Biochemist: The target is the bacterial nucleoid-associated protein CL565_05015: MNMQGLMKKAQEMQKKMEQLQEELGDVEVTGTSGGGMVTVVMTCKGMTKSLKVAPELVSGDDKEMMEDLVVAAMNDARTKADAKMSEETQKAMQNMGIPPGALGGGLPF

The starting minibinder is: SPAERKRELGVAIYESLARSLDRITRDLFPGYPEDHPAYVRNTALADAMLAELARDIREELRR

Backbone model:
């Protein structure tokens, strides 16, 4: 492969990484707490899209319990978003034919 | 010399990709710490791409 071909290869690698970023921006997860009484929808990049709270929590007289369940649902969503991000990244690596775990450092030439 | 120019171009190609992949990785995980598992995994992908490119550059520099 000549130097012009190597430059094109580098540009293609950059494009594949950019496509991964675009695809991950639209992926959503749902976190829950209180047996589903609170639900949070979040993107795998961490953008919160929605919060739903069961009416019995809103009408109840225990504000602290409601707030604790919201925090729990948000943390559950974050955990799922992190896991989904890792899953999609690994899937993208396999689709590009790049085996996971191949590492190098410095200028090897 | 032609050999020196070829090596300089190989270094430029490698470093340009490294900078671009680093930027893309940071933009992919805004607000994530660098030791977060998803960040580490994407950095490993970038490193694998760079290792493959470096191997091909090394082979071309031997010609």
């Amino acid at each position: 492969m000549n130097m012009q071909g190597l430059m094109k290869k580098a540009q293609e690698m950059q494009k594949k990484m950019e496509q991964l970023q675009e695809e991950l921006g639209d992926v959503e997860v749902t976190g829950t707490s209180g047996g589903g009484m609170v639900t949070v929808v979040m993107t795998c990049k961490g953008m919160t899209k929605s919060l739903k709270v069961a009416p019995e929590l809103v009408s109840g007289d225990d504000k602290e319990m409601m707030e604790d369940l919201v925090v729990a649902a948000m943390n559950d969503a974050r955990t799922k978003a992190d896991a989904k991000m890792s899953e999609e990244t690994q899937k993208a690596m396999q689709n590009m034919g790049i085996p996971p775990g191949a590492l190098g450092g410095g200028l090897p030439f | 010399s032609p050999a020196e120019r070829k090596r300089e171009l190989g270094v430029a190609i490698y470093e340009s990709l490294a900078r671009s992949l680093d930027r893309i990785t940071r933009d992919l995980f805004p607000g994530y710490p660098e030791d977060h598992p998803a960040y580490v995994r994407n950095t490993a992908l970038a490193d694998a791409m760079l290792a493959e490119l470096a191997r091909d550059i090394r082979e071309e520099l031997r010609r």

Structural biologist: Nothing here is measured; all structures and effects on binding are computed predictions.

Biochemist: The first trial makes binder edits Leu21Ile and Glu60Leu. Leu21 contacts target Met17, and Glu60 target Asn2, Met3 and Leu6. Which way do they push binding?

Structural biologist: Sharply downward, in the prediction. Ile21 keeps target Met17, while Leu60 loses target Leu6. Isoleucine's branching near the backbone may fit poorly, but either edit could be responsible.

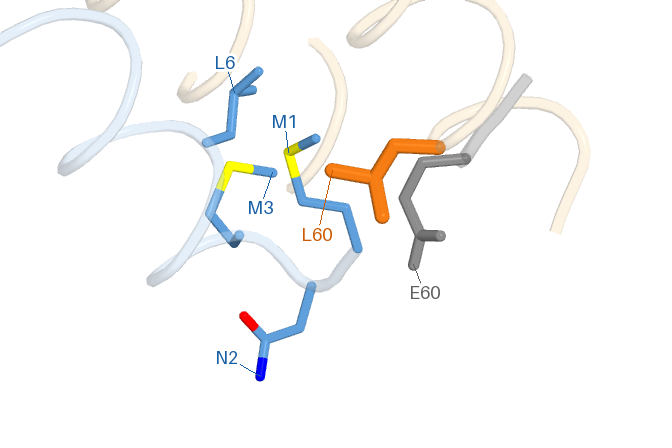
Glu60Leu, with the old side chain gray, the new one orange, and target Met1, Asn2, Met3 and Leu6 blue. Each close-up shows one of several predicted models, with close polar atoms joined by dashes; the text counts only contacts that most of the models share.

Biochemist: How do Leu9Phe, Leu17Val and Ala54Lys alter the interaction? On the target, Leu9 touches Met3; Leu17 touches Ala10, Met13 and Gln14; Ala54 touches Pro108 and Phe109.

Structural biologist: The predicted interaction is greatly diminished. No reliable arrangement emerges, so contacts cannot explain why, though valine may be too short to replace leucine.

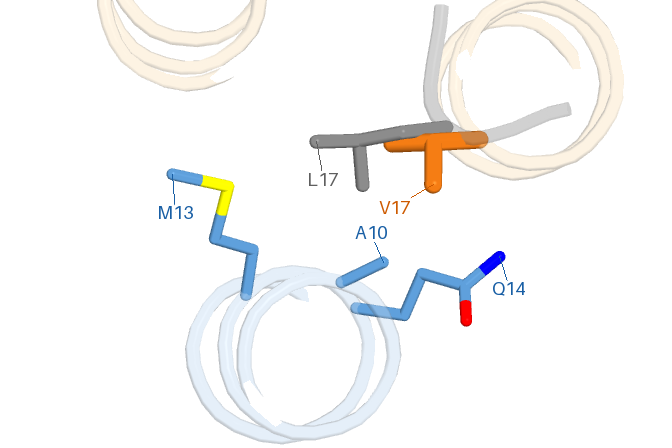
Leu17Val beside target Ala10, Met13 and Gln14.

Biochemist: Binder Leu28 meets target Gln21 and Leu24; Asp56 meets target Leu6 and forms a salt bridge with Lys9. True or false: Leu28Pro with Asp56Glu favors binding.

Structural biologist: False; predicted binding is about the same, so the starting design remains the current lead. Glu56 preserves the charge and salt bridge, perhaps explaining the tolerance, while Pro28 only grazes target Lys45.

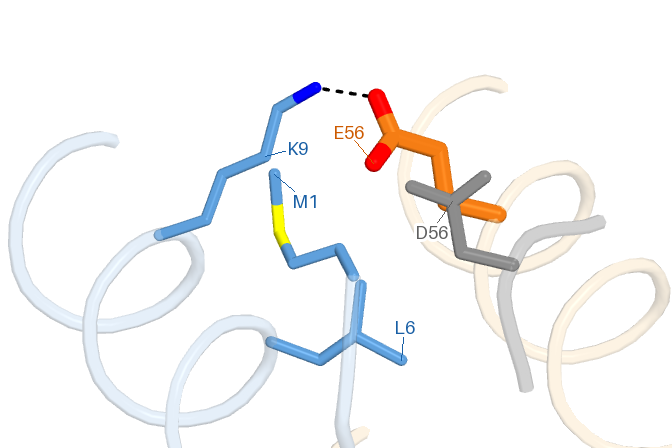
Asp56Glu beside target Met1, Leu6 and Lys9.

Biochemist: Do Leu17Ile and Arg58Val give better affinity? Leu17 lies against target Ala10, Met13 and Gln14, and Arg58 against target Phe109.

Structural biologist: No, much poorer predicted affinity, with no dependable placement. Both new side chains are beta-branched, which may strain their helices.

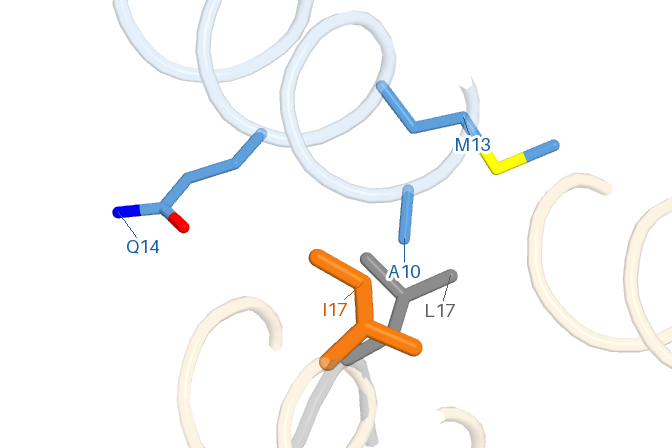
Leu17Ile beside target Ala10, Met13 and Gln14.

Biochemist: Do Leu9Phe, Leu61Trp and Arg63Ile reduce affinity? Both leucines touch target Met3, Leu61 also reaches target Phe109, and terminal Arg63 brushes target Met1.

Structural biologist: Yes, computed affinity decreases. On the target, Phe9 adds Met7, Trp61 trades Phe109 for Leu6, and Ile63 reaches Phe109. Contacts vanish elsewhere, suggesting that the added bulk shifts the binder.

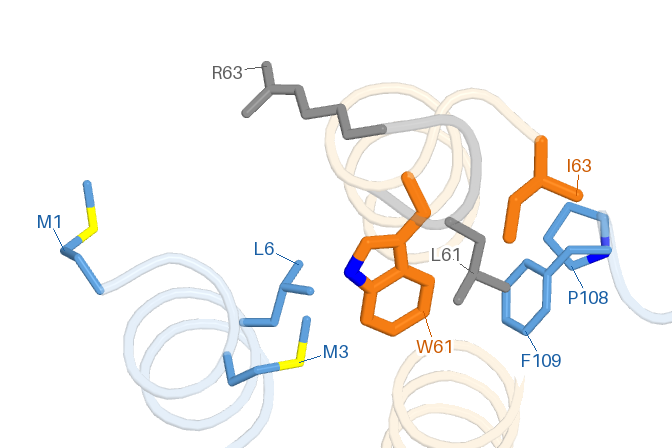
Leu61Trp and Arg63Ile beside target Met1, Met3, Leu6, Pro108 and Phe109.

Biochemist: In the binder's second helix, Asn42 touches target Met17, Ala51 has no stable partner, and Ile57 touches target Leu6 and Phe109. Where do Asn42Ser, Ala51Pro and Ile57Phe push binding?

Structural biologist: Far downward, by prediction, leaving the complex uncertain. Proline within a helix is a plausible cause, since it interrupts backbone hydrogen bonding, but it is not tested alone.

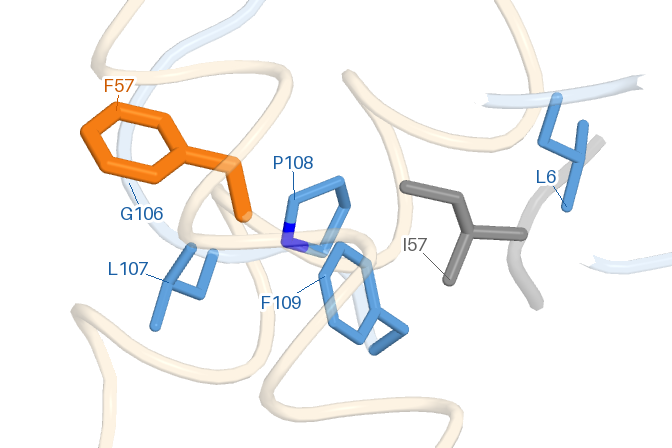
Ile57Phe laid onto the earlier design's pose, with target Leu6, Gly106, Leu107, Pro108 and Phe109.

Biochemist: How do Asn42Phe, Met49Leu and Ile57Leu alter the interaction? On the target, Asn42 meets Met17; Met49 meets Met13, Met17 and Met96; Ile57 meets Leu6 and Phe109.

Structural biologist: The modelled interaction is enhanced, and all three edits enter the current lead. Those contacts persist, while Phe42 adds target Leu20 and Thr89, Leu49 target Ile98, and Leu57 target Met3. Together they probably cover this largely hydrophobic surface more fully.

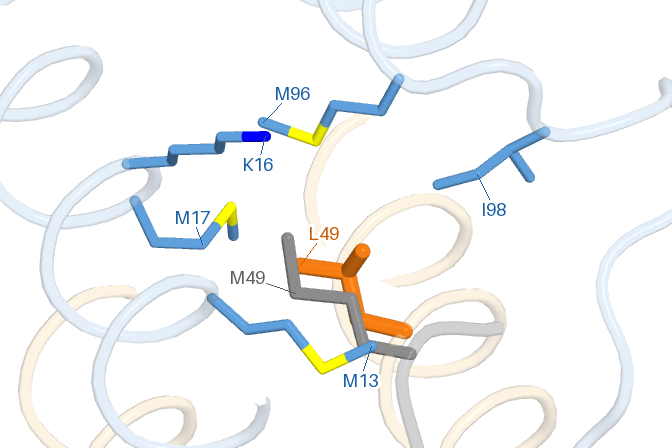
Met49Leu beside target Met13, Lys16, Met17, Met96 and Ile98.

Biochemist: True or false: Asp27Ser, Phe29Leu and Leu57Asn favor binding over the current lead. On the target, Asp27 skims Gln21 and Lys45, Phe29 contacts Met85, and Leu57 contacts Met3, Leu6 and Phe109.

Structural biologist: False; they are expected to disfavor it strongly. The new contacts are uncertain, but polar asparagine may suit those greasy neighbors badly, and losing the aromatic ring could also matter.

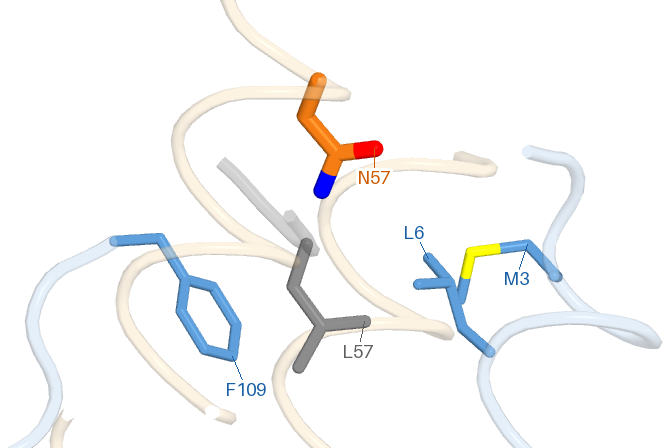
Leu57Asn laid onto the earlier design's pose, with target Met3, Leu6 and Phe109.

Biochemist: Do Leu17Ile, Glu52Asn and Leu57Ala improve affinity? Leu17 touches target Ala10, Met13 and Gln14; Glu52 touches target Met13 and pairs with Lys9; Leu57 touches target Met3, Leu6 and Phe109.

Structural biologist: No, predicted affinity is far poorer. Ile17 retains only target Ala10, Asn52 loses its partners, and Ala57 scarcely reaches target Leu6. Thinner packing and the missing salt bridge are likely contributors.

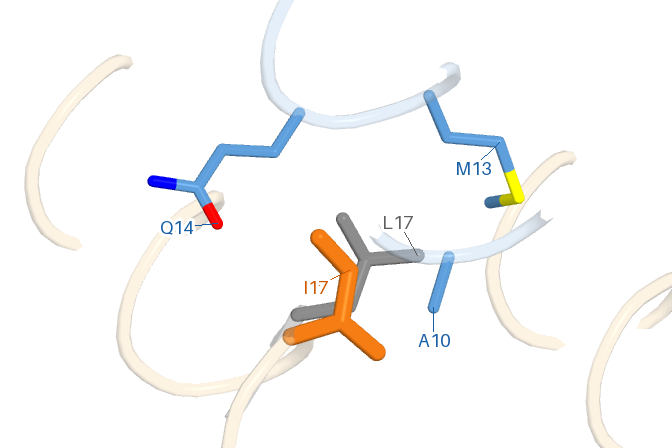
Leu17Ile with target Ala10, Met13 and Gln14.

Biochemist: Binder loop residue His36 rests on and hydrogen-bonds to target Asp82; Ala54 contacts target Pro108, which Arg58 grazes. Do His36Ser, Ala54Gly and Arg58Lys reduce affinity?

Structural biologist: No, predicted affinity increases, and all three carry forward. Ser36 keeps the hydrogen bond, while Gly54 and Lys58 only brush Pro108. Binder Tyr32 and Ala38 gain hydrogen bonds to target Cys44 and Asp82, respectively, although Tyr32 loses one to target Arg78. The smaller serine may let the loop settle closer.

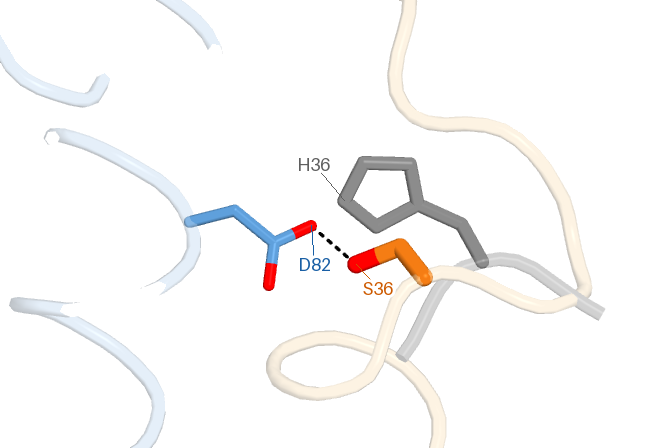
His36Ser beside target Asp82.

Biochemist: Which way do Leu17Asn, Ile24Lys and Asp27Glu move binding? On the target, Leu17 now meets Met13 and Gln14; Ile24 meets Met17, Glu18 and Gln21; Asp27 skims Gln21 and Lys45.

Structural biologist: Steeply downward, in the model. Asn17 and Lys24 hydrogen-bond to target Gln14, and Lys24 forms a salt bridge with target Glu18 but leaves Met17. Glu27 has no lasting partner. The polar bonds probably fail to repay the lost hydrophobic burial.

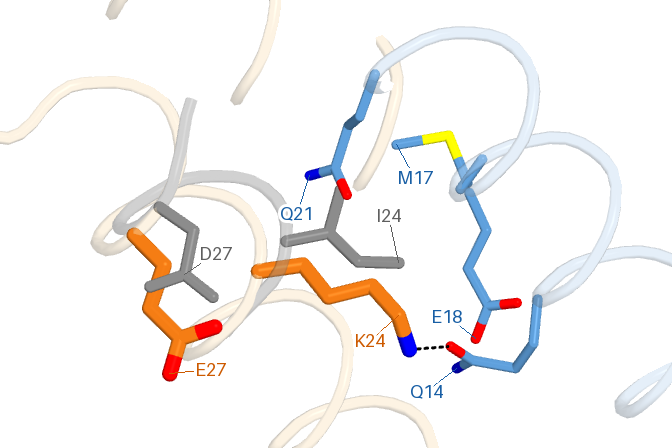
Ile24Lys and Asp27Glu beside target Gln14, Met17, Glu18 and Gln21.

Biochemist: What do Gly54Met and Arg55Met do to the interaction? Both existing residues only graze target Pro108.

Structural biologist: They leave the predicted interaction essentially unaltered and are not kept. Neither methionine engages the target consistently, so their hydrophobic surface apparently goes unused.

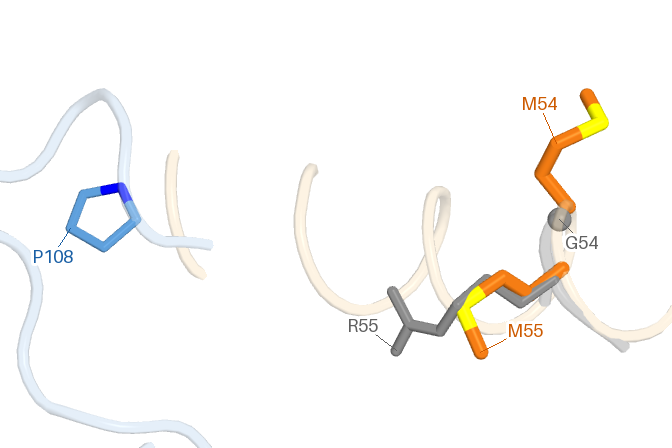
Gly54Met and Arg55Met beside target Pro108.

Biochemist: True or false: Arg7Leu, Tyr14His and Leu57Ala favor binding. Arg7 hydrogen-bonds to target Phe109; Tyr14 bonds to target Gly106 and contacts Leu107 and Pro108; Leu57 contacts target Met3, Leu6 and Phe109.

Structural biologist: False; computed binding hardly changes, and the current lead stands. Leu7 and His14 let go of the target's tail, suggesting that it contributes little. Ala57 keeps target Leu6, which binder Ile13 and Leu53 now also reach, perhaps compensating.

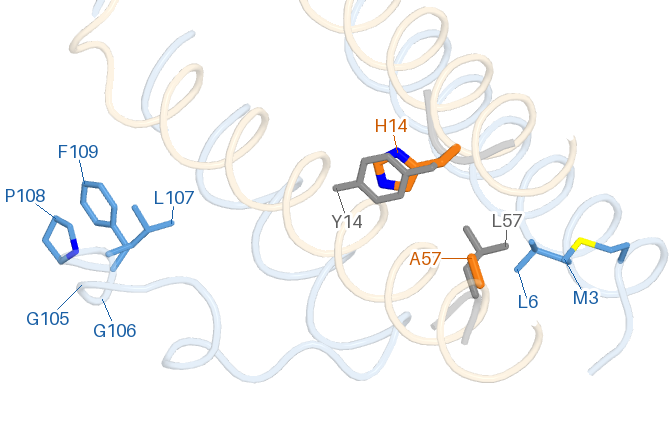
Tyr14His and Leu57Ala beside target Met3, Leu6 and Gly105 through Phe109.

Biochemist: Do Pro30Tyr, Ser36Lys and Leu53Trp give better affinity? Pro30 touches target Lys45, Ser36 hydrogen-bonds to target Asp82, and Leu53 touches target Ala10 and Met13.

Structural biologist: No, poorer affinity is predicted. Trp53 adds target Leu6 and Lys9, but Tyr30 and Lys36 disengage. Binder Tyr32 and Ala38 also lose interactions with target Asp82, which may outweigh the gain.

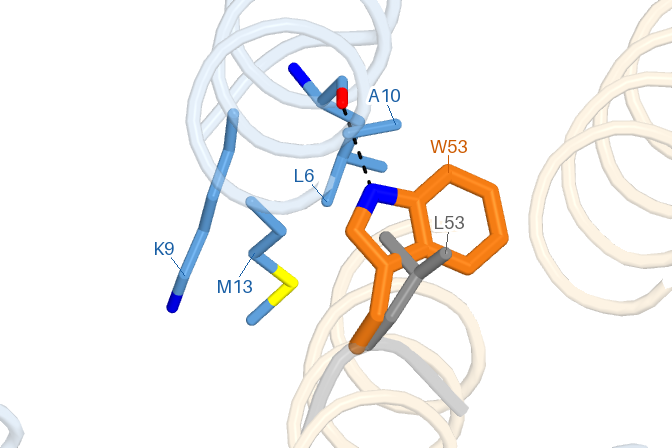
Leu53Trp beside target Leu6, Lys9, Ala10 and Met13.

Biochemist: Do Lys6Glu, Arg7Met and Ala38Leu reduce affinity? Lys6 meets target Met3, Arg7 target Phe109, and Ala38 target Asp82, Met85 and Ser86.

Structural biologist: Yes, modelled affinity drops greatly. Glu6 and Leu38 keep their neighbors, but the backbone hydrogen bond from position 38 to target Asp82 disappears, and Met7 leaves the tail. Losing tail contacts is tolerated in another trial, so crowding at 38 or the charge reversal at 6 seems likelier.

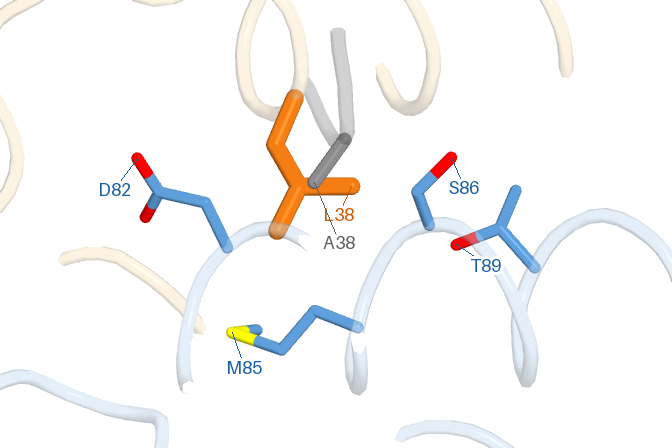
Ala38Leu beside target Asp82, Met85, Ser86 and Thr89.

Biochemist: In which direction do Phe29Tyr, Ala38Met and Arg55Trp push binding? Phe29 rests on target Met85, Ala38 on target Asp82, Met85 and Ser86, and Arg55 brushes target Pro108.

Structural biologist: Strongly downward, by prediction. There is no trustworthy geometry to inspect, though another large residue at 38 fits the idea of crowding.

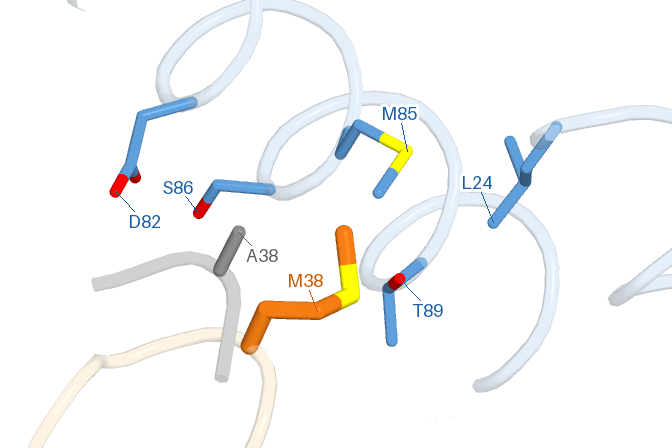
Ala38Met laid onto the earlier design's pose, with target Leu24, Asp82, Met85, Ser86 and Thr89.

Biochemist: How do Lys6Ile, Leu49Phe and Glu60Ser alter the interaction? On the target, Lys6 touches Met3; Leu49 touches Met13, Met17 and Ile98; Glu60 touches Asn2, Met3 and Leu6.

Structural biologist: The computed interaction is much diminished. Ile6 keeps target Met3, Phe49 adds target Lys16, and Ser60 swaps its packing for a hydrogen bond to target Met1's backbone. Binder Ser36 also loses target Asp82. The ring may be too bulky, or the serine too short.

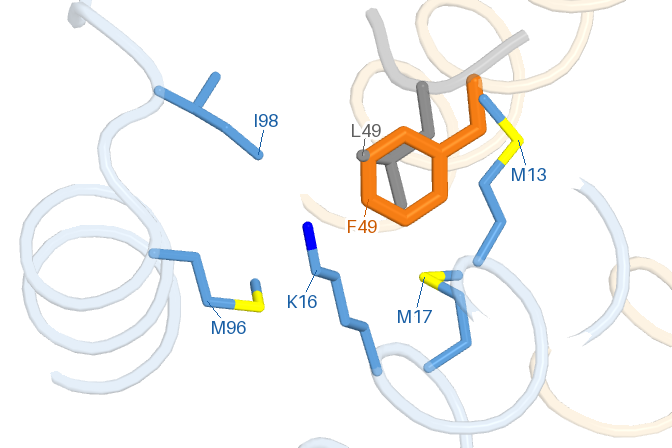
Leu49Phe beside target Met13, Lys16, Met17, Met96 and Ile98.

Biochemist: True or false: Gly10Ala, Pro30Glu and Arg41Ala favor binding. Gly10 skims target Met3 and Phe109; Pro30 touches target Lys45; Arg41 hydrogen-bonds to target Ser86 and Gln90 and contacts Thr89 and Met93.

Structural biologist: False; expected binding is about level, so none is kept. Ala10 settles against target Met3 and Phe109, Glu30 disengages, and Ala41 retains only target Thr89. Either the arginine's bonds add little, or gains offset losses.

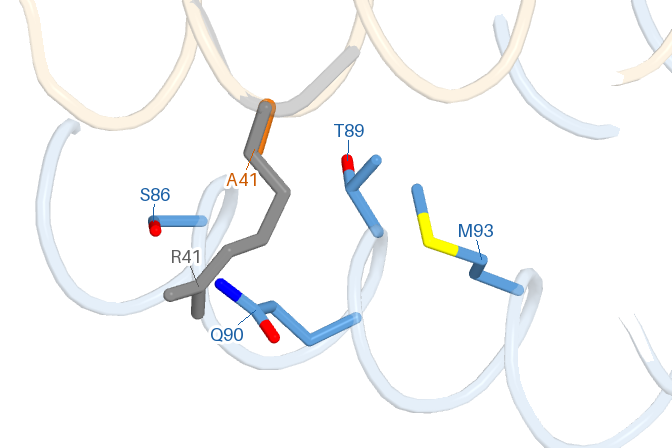
Arg41Ala beside target Ser86, Thr89, Gln90 and Met93.

Biochemist: Do Leu21Phe and Pro30Ile give better affinity than the current lead has? Leu21 contacts target Met17, and Pro30 target Lys45.

Structural biologist: Yes, better predicted affinity, and both are kept. Phe21 spans target Met13 and Met17, Ile30 has no stable partner, and binder Tyr32 gains target Met85. An aromatic ring against flexible methionines is a plausible benefit, though the loop edit may contribute.

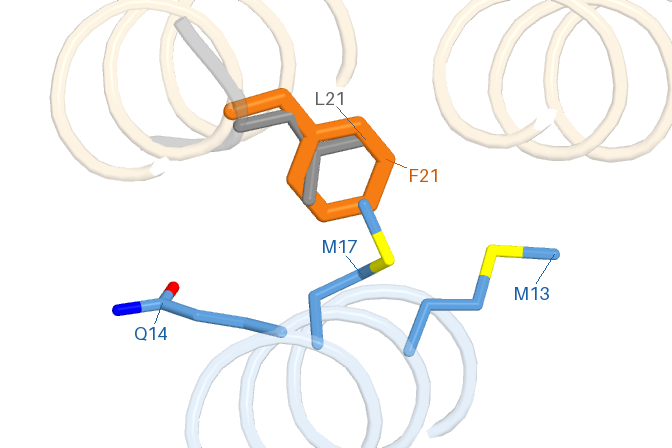
Leu21Phe beside target Met13, Gln14 and Met17.

Biochemist: Which design is best overall?

Structural biologist: The one carrying Leu21Phe, Pro30Ile, His36Ser, Asn42Phe, Met49Leu, Ala54Gly, Ile57Leu and Arg58Lys. It is predicted to bind far better than the start, with a confidently modelled interface: SPAERKRELGVAIYESLARSFDRITRDLFIGYPEDSPAYVRFTALADALLAELGRDLKEELRR

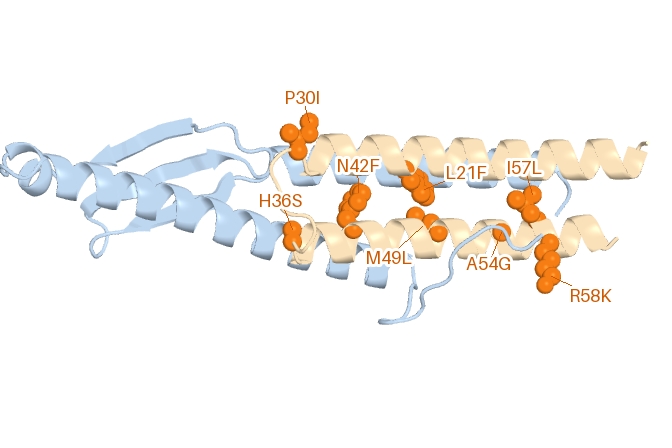
The final complex, with the target pale blue, the binder pale orange, and side chains differing from the start as orange spheres.

Biochemist: What does this target want from a binder?

Structural biologist: The predictions favor hydrophobic coverage of its methionine-rich helices, although grouped edits make each preference an inference. Binder Phe21, Ile24, Phe42 and Leu49 surround target Met17, Leu17 lies against target Met13, Phe29 against target Met85, and Leu57 against target Met3 and Leu6. They also favor small residues at binder positions 36 and 38, hydrogen-bonded to target Asp82, and retaining acids at 52 and 56 opposite target Lys9. Contacts with the target's tail appear dispensable.

The predictions disfavor designs with beta-branched or polar residues at 17, bulk at 38, asparagine at 57, proline within the second helix, or replacements for Phe29 or Glu60. They also argue against trading hydrophobic packing at the center of the interface for extra polar bonds.